# Editing a nanobody against a DUF4314 domain-containing protein

The target was a DUF4314 domain-containing protein from the Terrabacteria group.

Target sequence: MLKPGTWVKLIHMSDPYAPVPAGTYGIVTFIDSMGTAHVAWENGSSLGLIPGEDEFEIVADLAEIQGKSTG

Starting nanobody, numbered sequentially along the chain: ELQLVESGGGLVQAGGSLTVSCAASGRSVSTLGMAWSRQAPGKERELVAGILRRGTTAYADTVKGRFTISRDNAKNTLYLQMNSLKPEDTAMYYCAADVIDDDSGDPPKLYWGQGTQVTVSG

This is the structural model for those sequences.
Amino acid sequence: MLKPGTWVKLIHMSDPYAPVPAGTYGIVTFIDSMGTAHVAWENGSSLGLIPGEDEFEIVADLAEIQGKSTG
Amino acid sequence: ELQLVESGGGLVQAGGSLTVSCAASGRSVSTLGMAWSRQAPGKERELVAGILRRGTTAYADTVKGRFTISRDNAKNTLYLQMNSLKPEDTAMYYCAADVIDDDSGDPPKLYWGQGTQVTVSG
Repeated sequence: MLKPGTWVKLIHMSDPYAPVPAGTYGIVTFIDSMGTAHVAWENGSSLGLIPGEDEFEIVADLAEIQGKSTG
Repeated sequence: ELQLVESGGGLVQAGGSLTVSCAASGRSVSTLGMAWSRQAPGKERELVAGILRRGTTAYADTVKGRFTISRDNAKNTLYLQMNSLKPEDTAMYYCAADVIDDDSGDPPKLYWGQGTQVTVSG
């Protein structure tokens, strides 16, 4: 589940013209009312992720740093 | 081994400004994705601002236009400049860094600082 502060790695975008290559890291800044996750990508793009259409990996969740251990 | 130490917190009046710092050791900040998070009593910890390895910045809507994240590679330090502070900004501010080592196959690892308290009165 994506939320502001989720750190992601792009695996695959369904849009073949997306300016973000696979393997790029980004941080989710907000989720809009359509369910699109807006991401600040390390290559400078702000292209959104569509859960269920785009493939990504959650690599860290800065918003959930309340716990005793992280993995 | 990466270590992160926050400093610069304190008491400030509403409408004021404050800069908090996060000194890193063990790795260059230019190779890290870094962020500031904050947690107020009774609330969940939330993202404040992030800066990716190549310099892209991201801000939570609640701070956009007021806070600026930056880093100084020569001092190996991450900064958060906070302007137009509000009592709602009162929280413990934490520095975080994500170490990604694709060569080893190990999963990414988050490192945290101990936090620095920012209190906005007014």

All structures and binding effects here were computed, and confirming them would take experiments.

## Round 1: Gly33Asp+Arg53Ser

The first round edited the binder's Gly33 in CDR1 and Arg53 in CDR2, whose contacts were unknown because the starting nanobody could not be placed reliably on the target. The variant was predicted to be less able to bind. It had no dependable placement either, so contacts could not explain the loss. The starting sequence remained the working design.

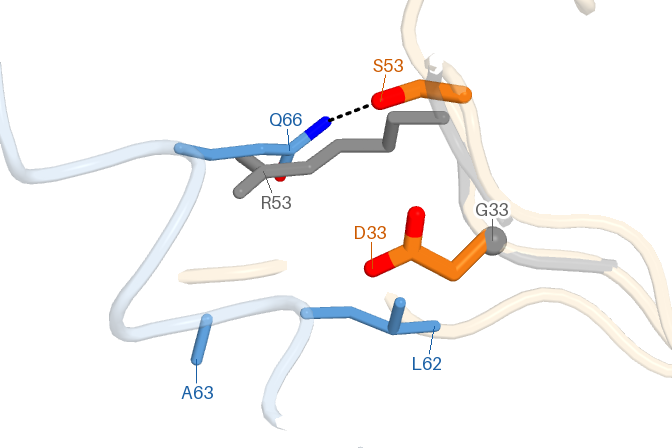
Gly33Asp+Arg53Ser near target Leu62, Ala63 and Gln66, with the old binder laid onto the new pose, old side chains gray, new ones orange and target residues blue. Each close-up shows one of several predicted models, with close polar atoms joined by dashes; some don't hold up in repeat predictions, and the text doesn't count them.

## Round 2: Ala58Val

Binder Ala58 in CDR2, with no known partners yet, became the larger, branched valine. The prediction placed Ala58Val about level with the working design. The binding geometry was still unresolved, and alanine stayed.

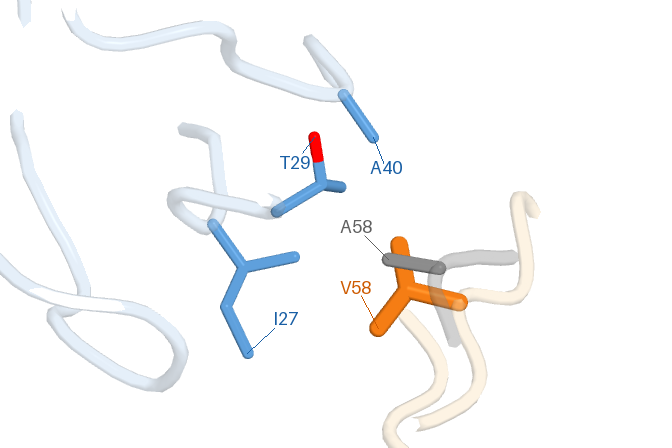
Ala58Val with target Ile27, Thr29 and Ala40.

## Round 3: Ala58Gly

The same binder alanine next lost its methyl group. The modelled interface after Ala58Gly was less stable, and the edit was dropped. Glycine might have loosened the backbone, but there was no trustworthy pose to check this against.

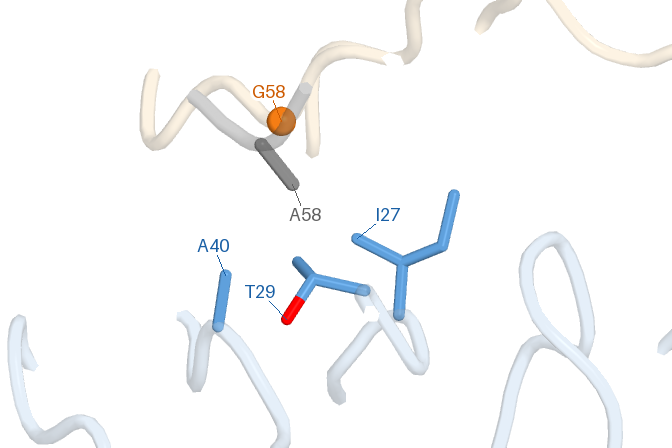
Ala58Gly with target Ile27, Thr29 and Ala40.

## Round 4: Asp98Leu

In the binder's CDR3, Asp98, also without assignable contacts, became leucine, which is similarly branched but uncharged. Asp98Leu was expected to raise affinity greatly, and it entered the working design.

The nanobody now took a defined position, with Leu98 against target Trp7. Burying a carboxylate costs it its surrounding water, whereas leucine sits comfortably on an indole ring, which probably accounted for the gain.

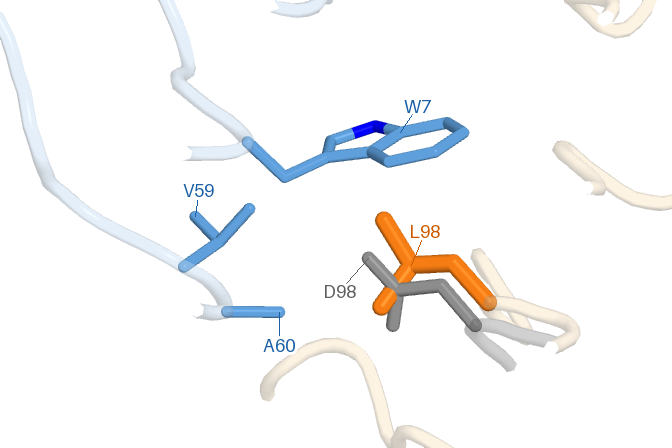
Asp98Leu with target Trp7, Val59 and Ala60.

## Round 5: Arg54Gly+Thr56Phe

Before this pair of CDR2 edits, binder Arg54 only grazed target Glu42, while binder Thr56 hydrogen-bonded to the backbone of target Trp41 and Glu42. The computed stability of the complex was about unchanged, and the pair was not kept.

Gly54 stayed marginal, and Phe56 rested on target Asn43 and Gly44. The new packing may have offset the lost hydrogen bonds.

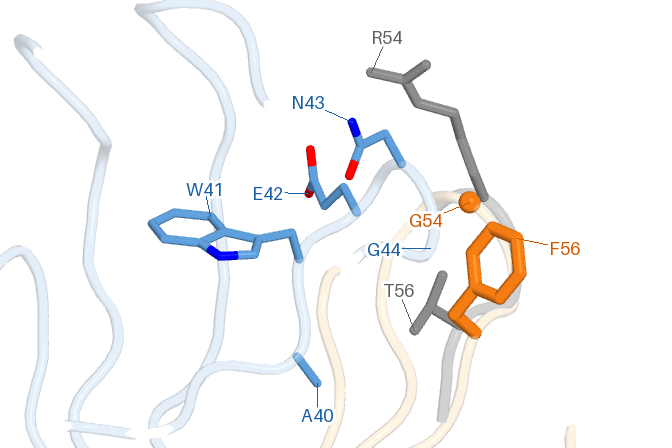
Arg54Gly+Thr56Phe with target Trp41, Glu42, Asn43 and Gly44.

## Round 6: Arg53Lys

Binder Arg53, which lay against target Glu42 and formed a salt bridge with it, became lysine. If this edit were made, the prediction suggested, binding would be compromised, so arginine stayed.

Lys53 hardly reached Glu42, and binder Thr56 lost its hydrogen bonds to the target backbone. Positive charge alone seemed insufficient, perhaps because this glutamate needed arginine's longer reach and broad guanidinium group.

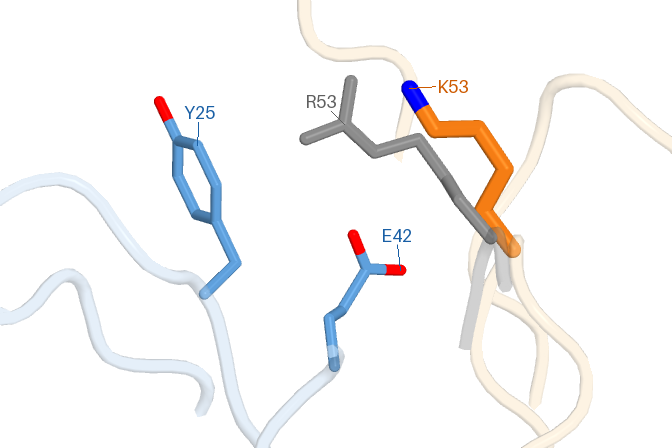
Arg53Lys with target Tyr25 and Glu42.

## Round 7: Ala58Ile

Isoleucine replaced binder Ala58, which now lightly brushed target Ile27, Thr29 and Ala40. The variant was predicted to be less able to bind and was set aside.

Ile58 pressed on target Ile27 and Thr29, and binder Arg54 gained contact with target Glu42. However, binder Leu52 left target Trp41, and binder Thr56 lost its bonds to the target backbone. The extra bulk may have pushed CDR2 out of position.

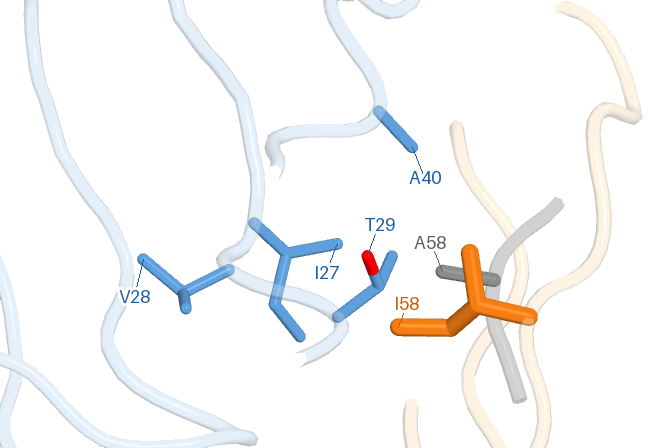
Ala58Ile with target Ile27, Val28, Thr29 and Ala40.

## Round 8: Leu98Trp

Binder Leu98, resting on target Trp7, was enlarged to tryptophan. The prediction put Leu98Trp far below the working design, so leucine was retained. The nanobody could no longer be placed with confidence, suggesting that the site had room for a medium-sized hydrophobic group but not a rigid double ring.

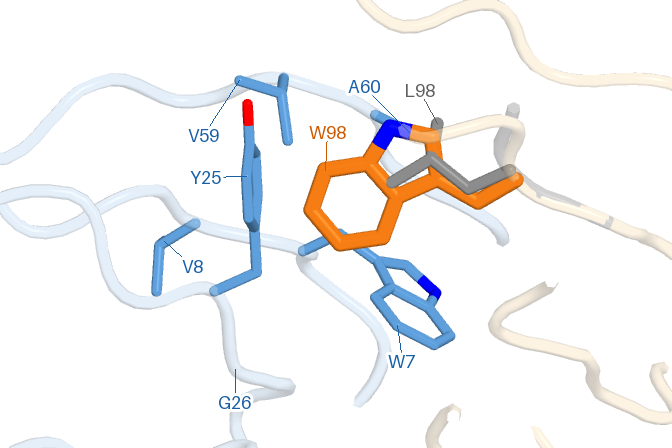
Leu98Trp with target Trp7, Tyr25, Val59 and Ala60.

## Round 9: Asp103Ser

Binder Asp103 in CDR3, which made no lasting contact with the target, became serine. The modelled interface was about as stable as before, and aspartate stayed.

Ser103 found no partner either. Binder Thr56 lost its bonds to the target backbone at no evident cost, so their loss alone probably did not explain rounds 6 and 7.

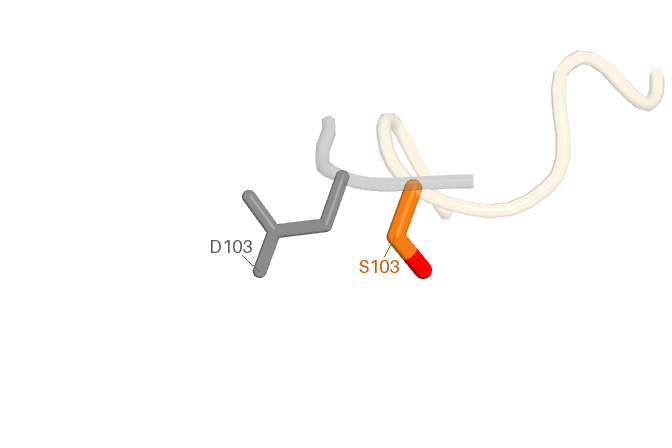
Asp103Ser, with no target residue close enough to draw.

## Round 10: Asp103Glu

The same unengaged binder aspartate was lengthened to glutamate, preserving its charge. Asp103Glu was expected to leave affinity essentially intact and was not adopted.

Glu103 also lacked a steady contact, while binder Thr56 lost its bond to the backbone of target Glu42. Position 103 apparently lay outside the interface.

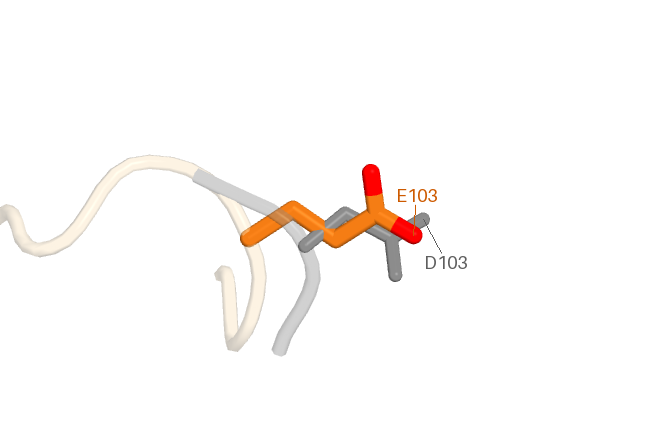
Asp103Glu, with no target residue near enough to show.

## Round 11: Gly33Glu+Leu52Tyr+Ile100Leu

This round edited every CDR. Binder Gly33 had skimmed target Trp7, Leu52 had lain against target Trp7, Trp41 and Glu42, and Ile100 against target Tyr25. The computed outcome was a destabilized complex, and the edits were discarded.

Tyr52 spread over more surface and hydrogen-bonded to the backbone of target Ile27 and Ala40, while Leu100 stayed on target Tyr25. Glu33 met target Trp7 but put its negative charge near target Glu42, and binder Arg53 lost its packing there. Repulsion may have outweighed the added contacts, though no edit was isolated.

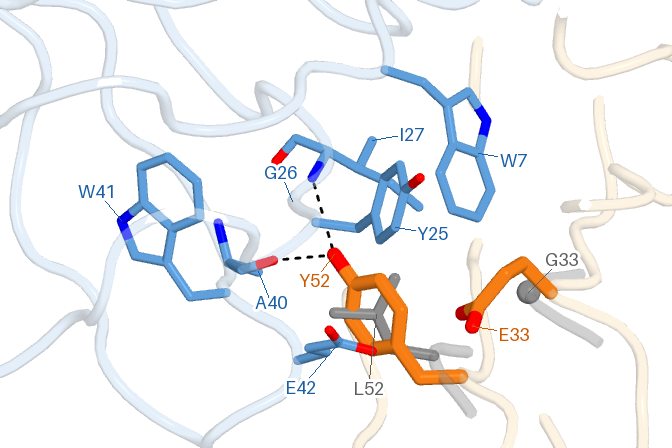
Gly33Glu+Leu52Tyr with target Trp7, Ile27, Ala40, Trp41 and Glu42.

## Round 12: Arg54Phe+Thr56Asn

Binder Arg54, at the fringe of target Glu42, became phenylalanine, and binder Thr56, bonded to the backbone of target Trp41 and Glu42, became asparagine. With these edits, binding was predicted to improve, and both joined the working design.

Phe54 leaned on target Glu42, while Asn56 hydrogen-bonded to the backbone of target Trp41 and touched target Gly44. Farther away, binder Leu4 and Trp112 gained backbone hydrogen bonds to target Thr70. A better-seated CDR2 was a plausible cause, but neither edit could be credited alone.

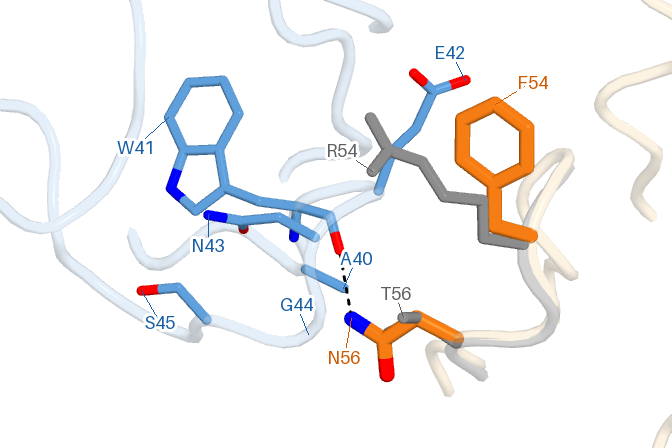
Arg54Phe+Thr56Asn with target Trp41, Glu42 and Gly44.

## Round 13: Arg53Pro+Ile100Thr+Leu110Asp

Of the binder residues edited here, Arg53 formed the salt bridge to target Glu42, Ile100 touched target Tyr25, and Leu110 in CDR3 covered target Ala60 and Leu62. The variant was predicted to be far less able to bind and was not kept.

No reliable pose remained. Proline could not supply a salt bridge, and aspartate would bring charge to a nonpolar patch, so either might have contributed.

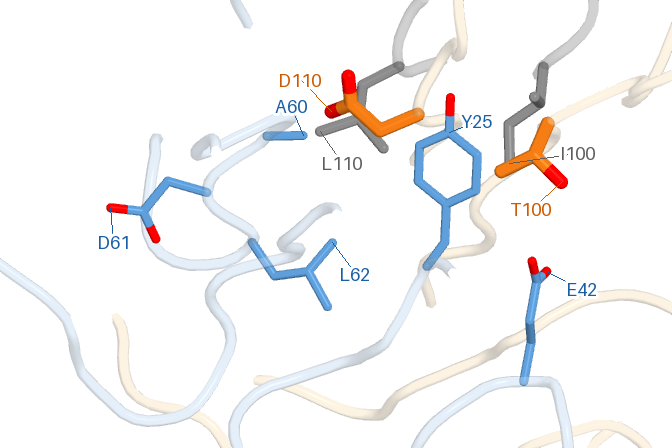
Ile100Thr+Leu110Asp with target Tyr25, Glu42, Ala60, Asp61 and Leu62.

## Round 14: Phe54Gly+Ile100Thr+Asp102Glu

Going into this round, binder Phe54 lay on target Glu42 and binder Ile100 on target Tyr25, which binder Asp102 only grazed. The prediction placed the combination above the working design, and all three edits were carried forward.

Gly54 scarcely met Glu42, Thr100 kept the Tyr25 contact, and Glu102 remained peripheral. Binder Arg45 regained a contact with target Ile65 that it had lost in round 12. These small shifts did not clearly explain the gain, although the phenyl ring at 54 appeared dispensable.

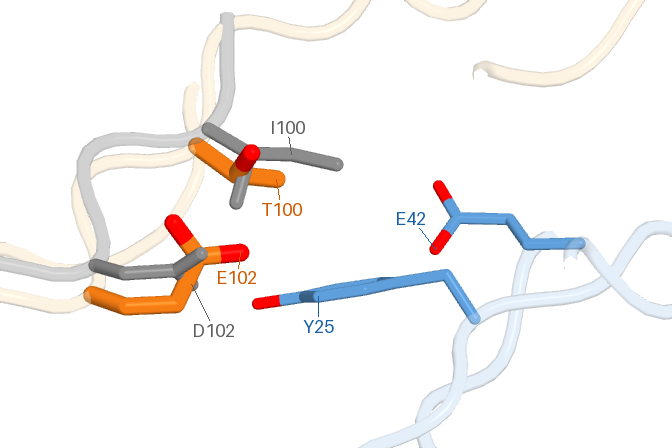
Ile100Thr+Asp102Glu with target Tyr25 and Glu42.

## Round 15: Arg53Lys

Lysine was tried in the updated working design, where binder Arg53 still lay along target Glu42 and paired with its charge. The modelled interface was less stable, so arginine remained.

Lys53 stayed against Glu42 this time but formed no salt bridge. That bridge was missing from both lysine variants, making it the likeliest source of arginine's advantage.

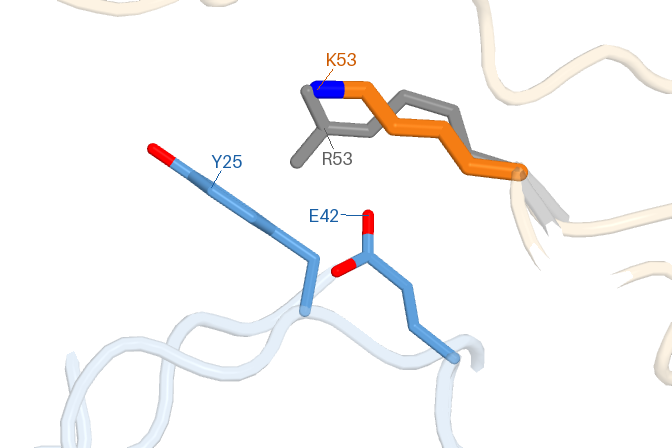
Arg53Lys with target Tyr25 and Glu42.

## Round 16: Leu98Asn

Binder Leu98, now nestled against target Trp7 and Tyr25, became asparagine, similar in size but polar. Leu98Asn was expected to lower affinity sharply and was rejected.

Asn98 touched Trp7 but not Tyr25. Binder Ala35 and Ser37 also lost their hold on target Leu62. Together with the aspartate and tryptophan results, this suggested that position 98 needed both moderate size and a nonpolar surface.

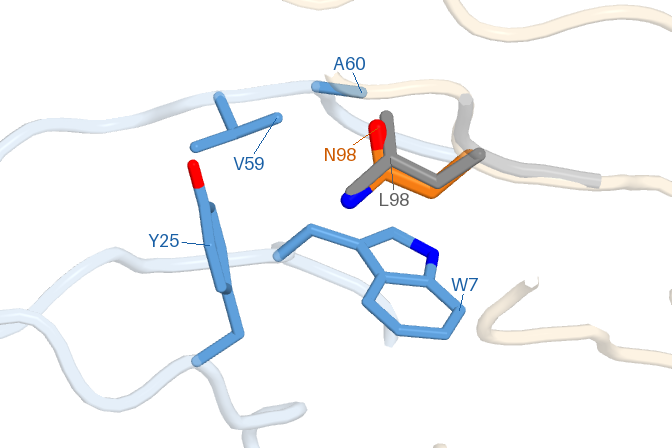
Leu98Asn with target Trp7, Tyr25, Val59 and Ala60.

## Round 17: Met34Tyr+Leu52Met+Asn56Leu

Binder Met34 had only brushed target Trp7, while Leu52 contacted target Trp7, Gly26, Ile27 and Glu42, and Asn56 engaged target Trp41 and Gly44. The three edits were computed to destabilize the complex greatly, and none was kept.

Tyr34 stayed marginal and Met52 added target Ala40 and Trp41. Leu56 lay on target Ala40, Gly44 and Ser46 without the hydrogen bond to Trp41. Meanwhile, binder Ala35 and Ser37 parted from target Leu62. Broader CDR2 contact may have come at that site's expense, though the responsible edit was unclear.

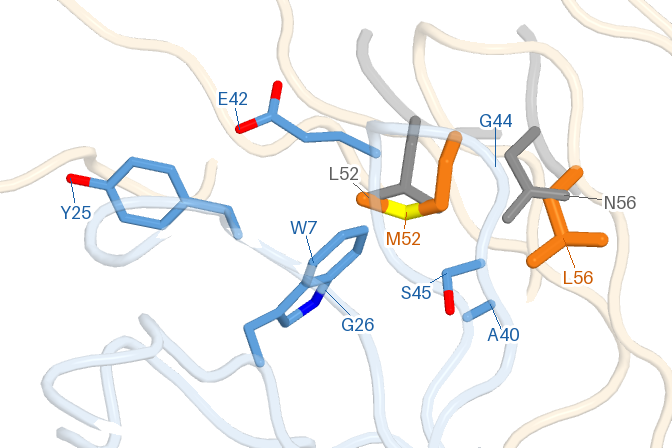
Leu52Met+Asn56Leu with target Trp7, Gly26, Ala40, Glu42 and Gly44.

## Round 18: Pro108Gly

Binder Pro108 in CDR3, whose ring sat against target Tyr25 and Val59, became glycine. If this edit were made, binding would be expected to suffer, so proline stayed.

Gly108 kept only a faint contact with Val59. Binder Leu110 left target Trp7, and binder Ser37 lost its bond to target Leu62. Proline likely provided both a packing surface and stiffness for the loop.

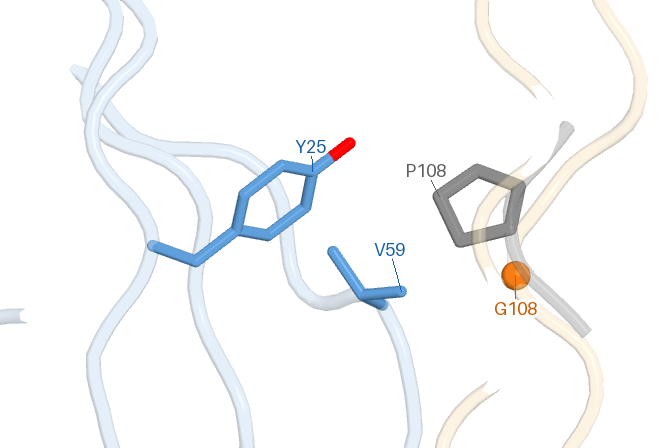
Pro108Gly with target Tyr25 and Val59.

## The resulting design: Arg54Gly+Thr56Asn+Asp98Leu+Ile100Thr+Asp102Glu

The working design from round 14 was the best overall. It was predicted to bind far better than the starting nanobody, with moderate confidence in its modelled interface.

Final sequence: ELQLVESGGGLVQAGGSLTVSCAASGRSVSTLGMAWSRQAPGKERELVAGILRGGNTAYADTVKGRFTISRDNAKNTLYLQMNSLKPEDTAMYYCAALVTDEDSGDPPKLYWGQGTQVTVSG

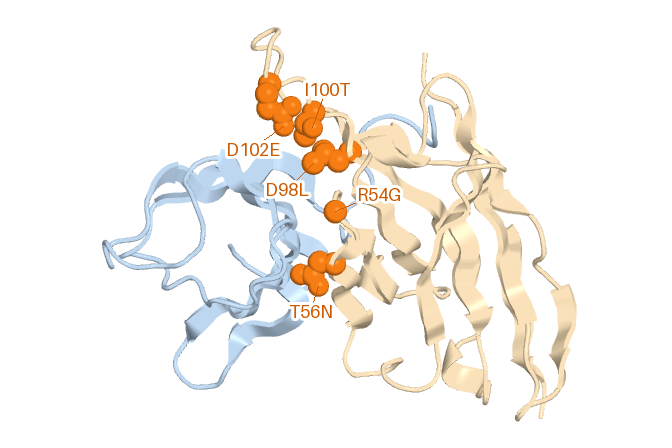
The whole final complex, with the target pale blue, the binder pale orange and side chains that differ from the start as orange spheres.

## What this target wants from a binder

Above all, the predictions favored a medium-sized nonpolar side chain at binder position 98, where leucine met target Trp7 and Tyr25. Binder Pro108 and Leu110 extended this cover to target Val59, Ala60 and Leu62, and either isoleucine or threonine at 100 could rest on target Tyr25. Binder Ala35, Ser37 and Trp112 gathered around target Leu62, while framework Arg45 met target Ala63 and Ile65, and Leu47 met target Pro4 and Gly5, though these five positions were never edited.

In CDR2, the predictions favored arginine at 53 for its salt bridge to target Glu42. The best design also had leucine at 52, alanine at 58, and asparagine at 56 bonding to the target backbone. Positions 54 and 103 appeared permissive.

They disfavored charged, polar or oversized residues at 98, lysine at 53, glycine at 58 or 108, and isoleucine at 58. Acidic residues at 33 or 110 and replacements for Leu52 were also suspect, but were tried only in combinations. Added contacts in one place often accompanied losses elsewhere, so the predictions favored edits that preserved the fit of the whole interface.